# Tuning a helical minibinder against a DUF6504 protein

The target is a DUF6504 domain-containing protein from Chloroflexota bacteria, possibly one domain of a longer chain.

Target sequence: MSRFYAAGEKIAVETDEAQHPMSYIWQLQHYDVENIADHWRIDEDWWQQRLWRDYFKLTTTSGYLVLIYHDLVADNWYLQRVYD

Starting design, a 93-residue minibinder: HLSPAAMEALLQIMLDEMVRRIARNFGASEQEAEEYRAYLMGSGEEREEARELLRELIEAIASGSSKSVAQQHFANVFGYATELFHDWRSARQ

The site lies mostly on the target's strands. It offers hydrophobic side chains, including W40, I42, W46, L51 and the loop residue W47, among charged ones such as D38, E44, K57 and R81. All structures here are computed, so every effect on binding is a prediction, not a measurement.

Each trial makes replacements in the best binder so far, called the reference.

## Trial 1: L57→F + H86→R

Binder L57, on helix 3, only grazes target W47, while binder H86, on helix 4, rests against target W40. How is binding affected by L57→F + H86→R?

Prediction: Positively, and this design becomes the reference.

The larger F57 packs against target W47, and R86 keeps the contact with target W40 while adding a salt bridge to D38. Either gain could explain the improvement.

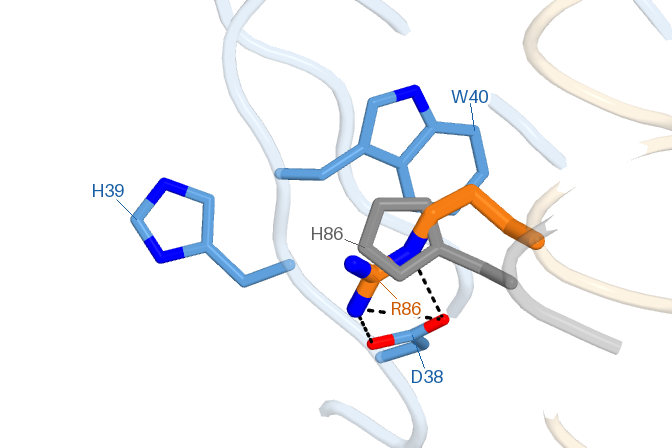
H86→R beside target D38, H39 and W40, with the old side chain gray, the new one orange and target residues blue. Dashes in these pictures mark polar contacts in a single prediction; the text counts only contacts that most of the models share.

## Trial 2: E83→R

Binder E83, on helix 4, touches target L67, forms a salt bridge with R81 and hydrogen-bonds to Y83. Does E83→R favour or disfavour binding?

Prediction: It disfavours binding, so the reference stays.

R83 trades those partners for a contact with target W40, and binder F26 loses its packing. The likely problem is a positive charge placed beside the target's positive R81.

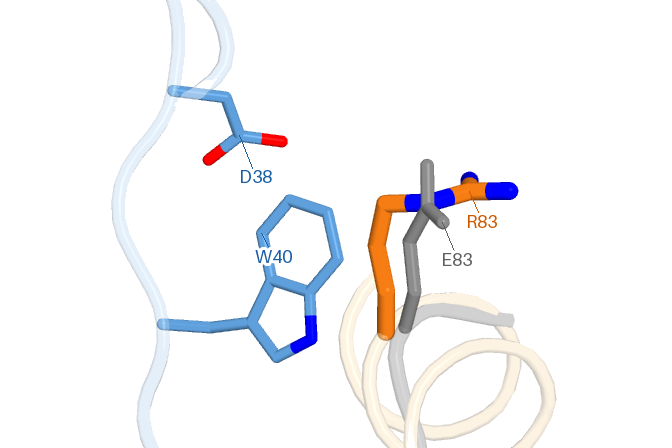
E83→R with target D38 and W40, the old binder overlaid on the new pose.

## Trial 3: E49→L

Binder E49, on helix 3, has no steady partner on the target. Could E49→L give the binder a tighter hold?

Prediction: No, the hold stays similar, and E49 is retained.

Leucine reaches target F4, but binder Y80 loses touch with target R81. The two changes may cancel.

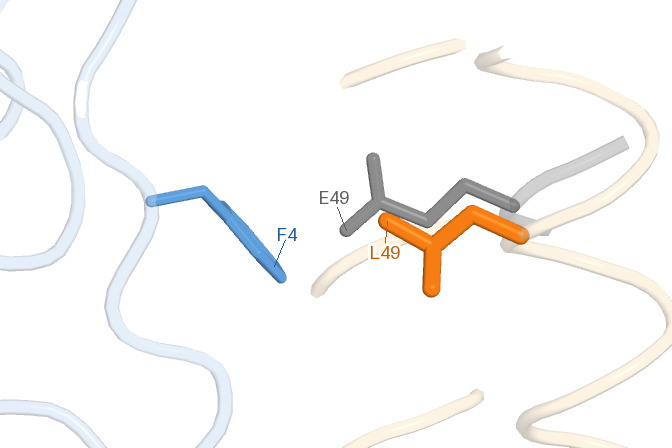
E49→L with target F4.

## Trial 4: E17→I + E83→K

Binder E17, on helix 1, lies against target W46, and binder E83 engages target L67, R81 and Y83. How does E17→I + E83→K alter recognition of the target?

Prediction: Recognition worsens, and neither replacement is kept.

The binder shifts, and its positions 14, 17 and 18 all lose target W46. K83 finds target D38 and W40 but sits near the target's like-charged K57. Both repulsion and lost packing could contribute.

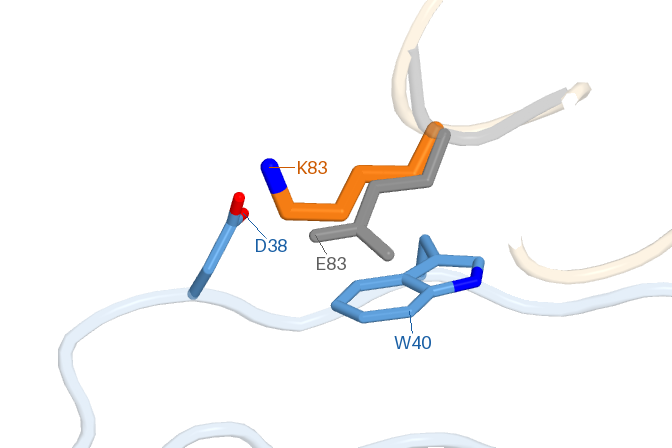
E83→K with target D38 and W40, the old binder overlaid on the new pose.

## Trial 5: F78→M

Binder F78, on helix 4, sits against target I42, E44 and L51. What does F78→M do to complex formation?

Prediction: Complex formation is essentially unaffected, so F78 stays.

Methionine still meets target E44 and L51, though not I42, suggesting that a flexible hydrophobic chain can stand in for the ring. Binder E83 loses its salt bridge to target R81, but binder E49 gains one, perhaps compensating.

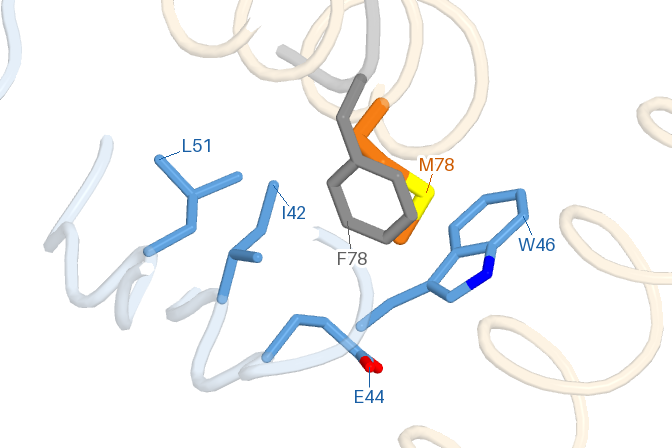
F78→M among target I42, E44, W46 and L51.

## Trial 6: R21→Y + E83→W

Binder R21, on helix 1, lies along target W46 and pairs with E44, while binder E83 pairs with target R81. How is binding affected by R21→Y + E83→W?

Prediction: Very negatively, and the reference stands.

No reliable bound arrangement emerges, so the new contacts are unknown. Swapping two salt-bridging residues for bulky, neutral rings is a plausible cause.

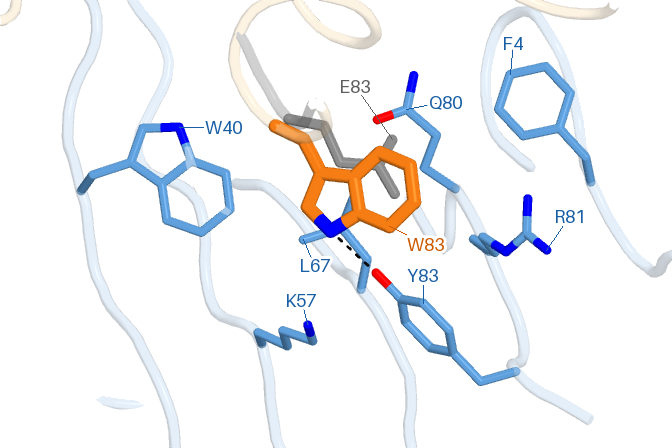
E83→W with target residues including W40, K57, L67, R81 and Y83.

## Trial 7: N25→T + F57→I

Binder N25, on helix 1, hydrogen-bonds to target E44 and the backbone of D43. Binder F57 touches target W47. Does N25→T + F57→I favour or disfavour binding?

Prediction: It does neither, leaving the reference as it is.

T25 keeps only the bond to target E44. I57 makes no lasting contact, though binder K67 now meets target W47. This hints that the ring at position 57 is dispensable here.

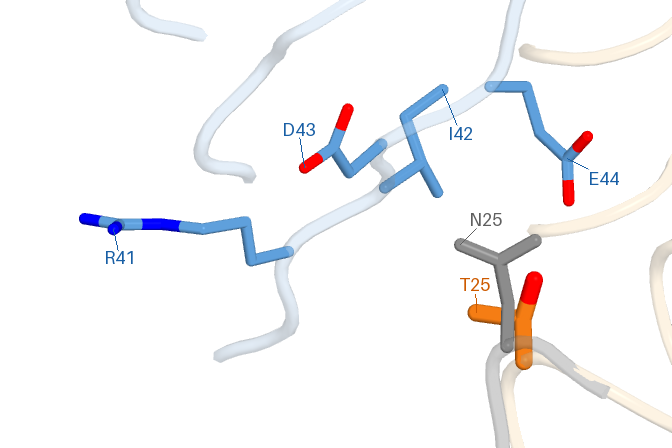
N25→T beside target R41, I42, D43 and E44.

## Trial 8: M18→R + R86→Q

Binder M18, on helix 1, contacts target W46, and binder R86 engages target D38 and W40. Could M18→R + R86→Q tighten the hold?

Prediction: No, the hold is far looser, and both are discarded.

The binder cannot be placed on the target with confidence. Glutamine cannot form the salt bridge, and arginine puts a charge where a hydrophobic side chain sat. Either or both may be responsible.

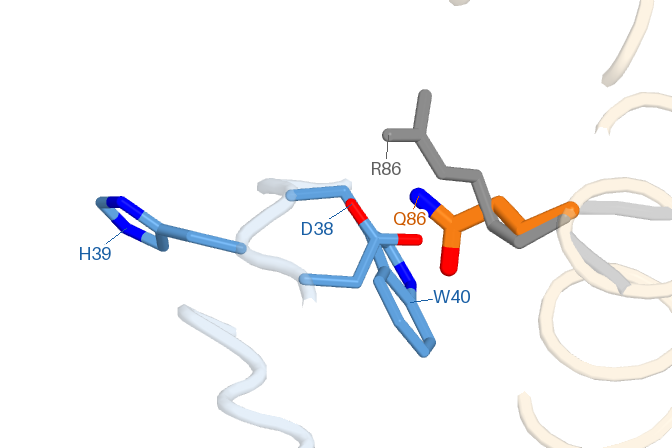
R86→Q with target D38, H39 and W40, the variant overlaid on the reference pose.

## Trial 9: N76→Q

Binder N76, on helix 4, touches A6 in a target loop. How does N76→Q alter recognition?

Prediction: Recognition is about unchanged, and N76 remains.

Glutamine also touches target A6. The same amide on a longer stem apparently adds little.

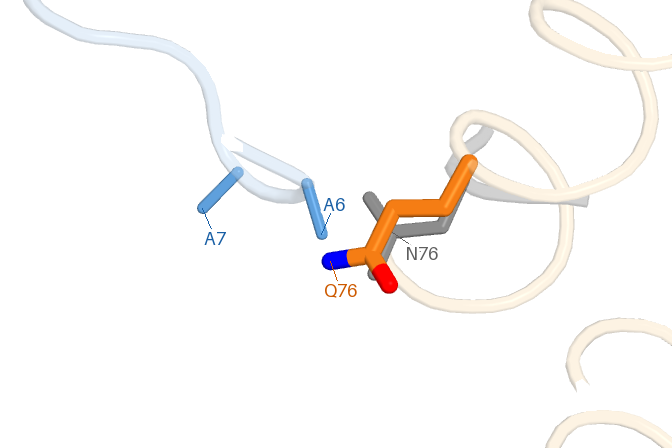
N76→Q beside target A6 and A7.

## Trial 10: Q71→F

Binder Q71, on helix 4, leans on target Q49 and hydrogen-bonds to its backbone. What does Q71→F mean for complex formation?

Prediction: Complex formation is strongly favoured, making this the new reference.

F71 gives up that hydrogen bond but spreads across target Q49, R50 and L51. The backbone of binder K67 now bonds to target Q49, and binder F57 moves from target W47 to W46, which binder E17 and M18 no longer touch. The broad ring probably buries more nonpolar surface than glutamine can.

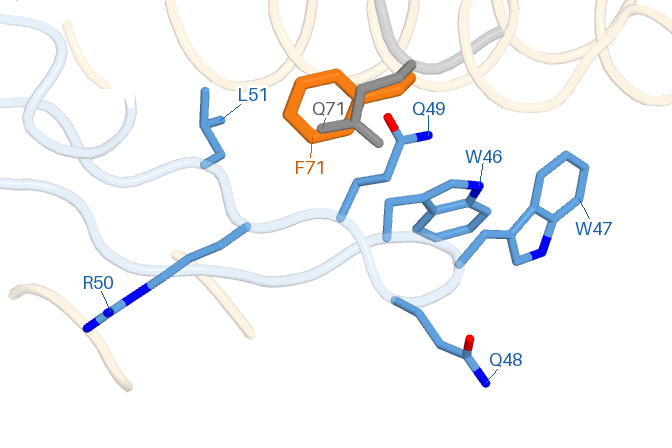
Q71→F with the target stretch from W46 to L51.

## Trial 11: F57→P + K67→A

Binder F57 rests on target W46, while binder K67, on helix 4, bonds through its backbone to target Q49. How is binding affected by F57→P + K67→A?

Prediction: Negatively, by a wide margin, so the reference holds.

A67 preserves the backbone bond, but P57 has no steady target contact, and binder F74 loses target E44 and L51. Proline tends to disrupt helices, making it the likelier culprit, although it is not tested alone.

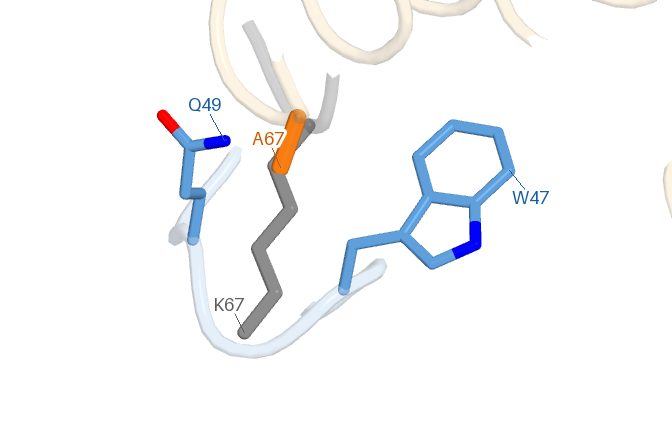
K67→A with target W47 and Q49.

## Trial 12: R24→E + F71→H

Binder R24, on helix 1, pairs with target E44 and bonds to the backbone of D43. Binder F71 covers target Q49, R50 and L51. Does R24→E + F71→H favour or disfavour binding?

Prediction: It strongly disfavours binding, and neither is carried forward.

E24 loses both interactions, while H71 keeps target Q49 and L51 but not R50. An acid facing an acidic patch and a smaller, more polar ring could each be costly.

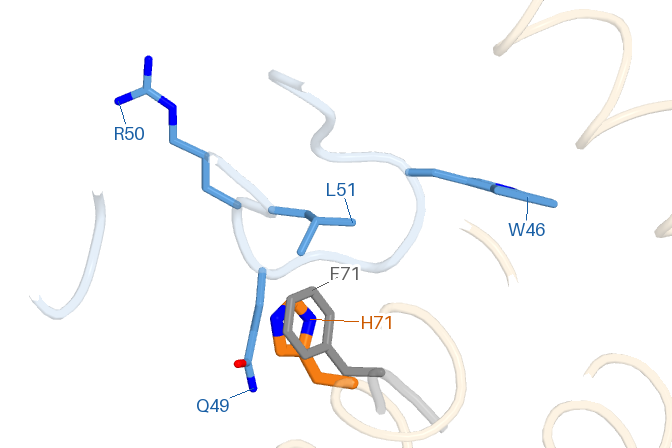
F71→H with target W46, Q49, R50 and L51.

## Trial 13: S68→I + E83→R

Binder S68, on helix 4, just brushes target Q49, and binder E83 meets target L67, R81 and Y83. Could S68→I + E83→R give a tighter hold?

Prediction: No, a much looser one, so the reference is retained.

The modelled complex is too uncertain to read contacts from. Trial 2 casts suspicion on the charge reversal, while isoleucine's share is unknown.

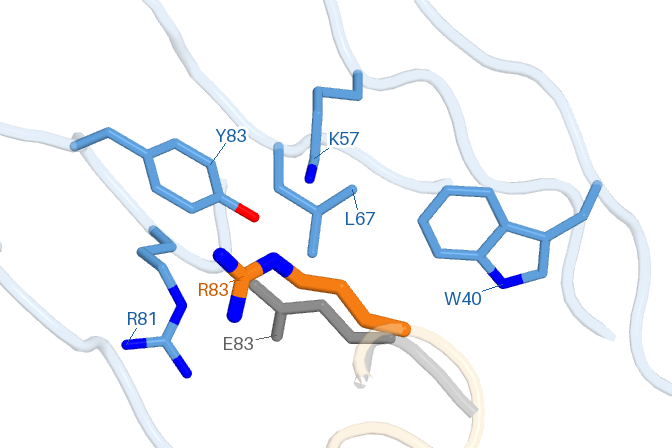
E83→R with target W40, K57, L67, R81 and Y83, the variant overlaid on the reference pose.

## Trial 14: M14→I + K67→W

Binder M14, on helix 1, reaches target W46, and binder K67 makes its backbone bond to target Q49. How does M14→I + K67→W change recognition?

Prediction: Recognition worsens, and the pair is set aside.

W67 settles against target W47 but loses the backbone bond, and the shorter, branched I14 no longer reaches target W46. The new aromatic contact seems not to repay those losses.

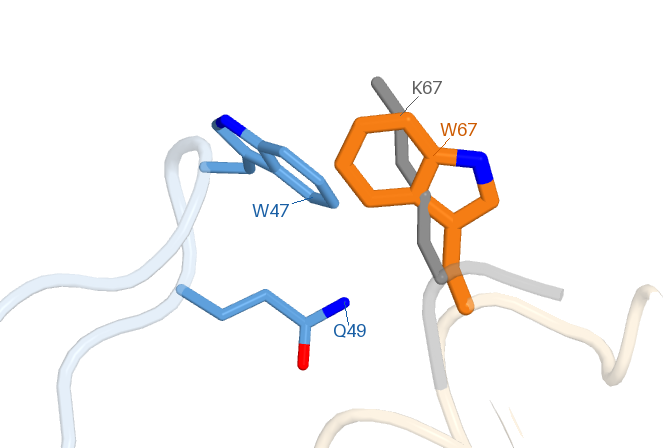
K67→W with target W47 and Q49.

## Trial 15: E83→R

With F71 in place, binder E83 still engages target L67, R81 and Y83. What does E83→R alone now do to complex formation?

Prediction: Complex formation is strongly disfavoured, and E83 stays.

Again R83 touches only target W40, and binder F26 loses target W40 and I42. Binder E49 picks up a salt bridge to target R81, apparently too little to offset the disruption.

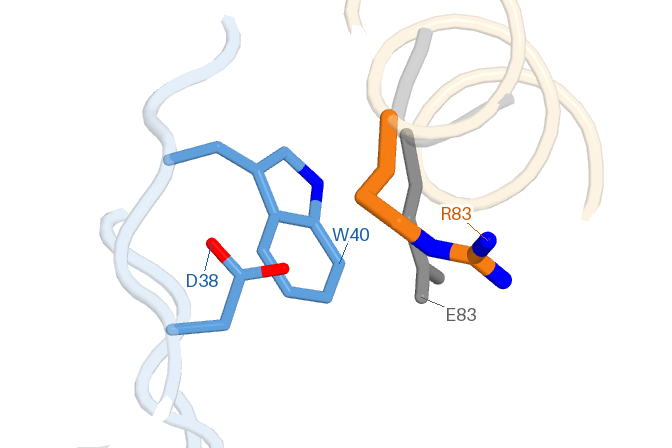
E83→R with target D38 and W40, the old binder overlaid on the new pose.

## Trial 16: E46→M

Binder E46, on helix 3, makes no consistent target contact. How is binding affected by E46→M?

Prediction: It isn't, really, and the reference is unchanged.

Methionine only skims target R81, while binder Y80 moves from that residue to target F4. The position is probably too peripheral to matter much.

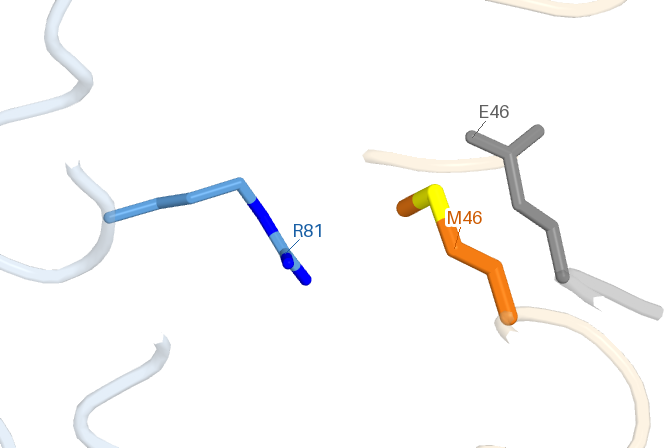
E46→M with target R81.

## What this target wants from a binder

The best design comes from trial 10 and carries L57→F + Q71→F + H86→R. It is predicted to bind far better than the start, with a confidently modelled interface.

Final sequence: HLSPAAMEALLQIMLDEMVRRIARNFGASEQEAEEYRAYLMGSGEEREEARELLREFIEAIASGSSKSVAFQHFANVFGYATELFRDWRSARQ

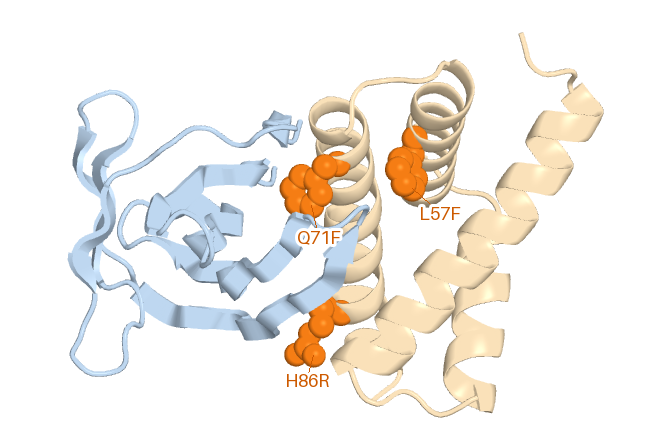
The final complex, with the target pale blue, the binder pale orange and side chains that differ from the start as orange spheres.

The predictions favour hydrophobic cover along the target stretch from W40 to L51, supplied by binder M14, F26, F57, I61, F71, F74 and F78. Phenylalanine at 71 is the clearest single gain, and position 78 also tolerates methionine.

Around that core, they favour complementary charges: binder R21 and R24 facing target E44, binder R86 facing target D38, and binder E83 and D87 facing target R81 and K57, respectively. The case for an acid at 83 is strongest, since the arginines change only in paired replacements and D87 is untested.

Above all, the predictions argue against a positive residue at binder position 83. Paired trials also caution against proline in helix 3, removing the interface arginines, and disturbing the packing around target W46. The replacements tried at binder positions 46, 49 and 76 offer little predicted benefit.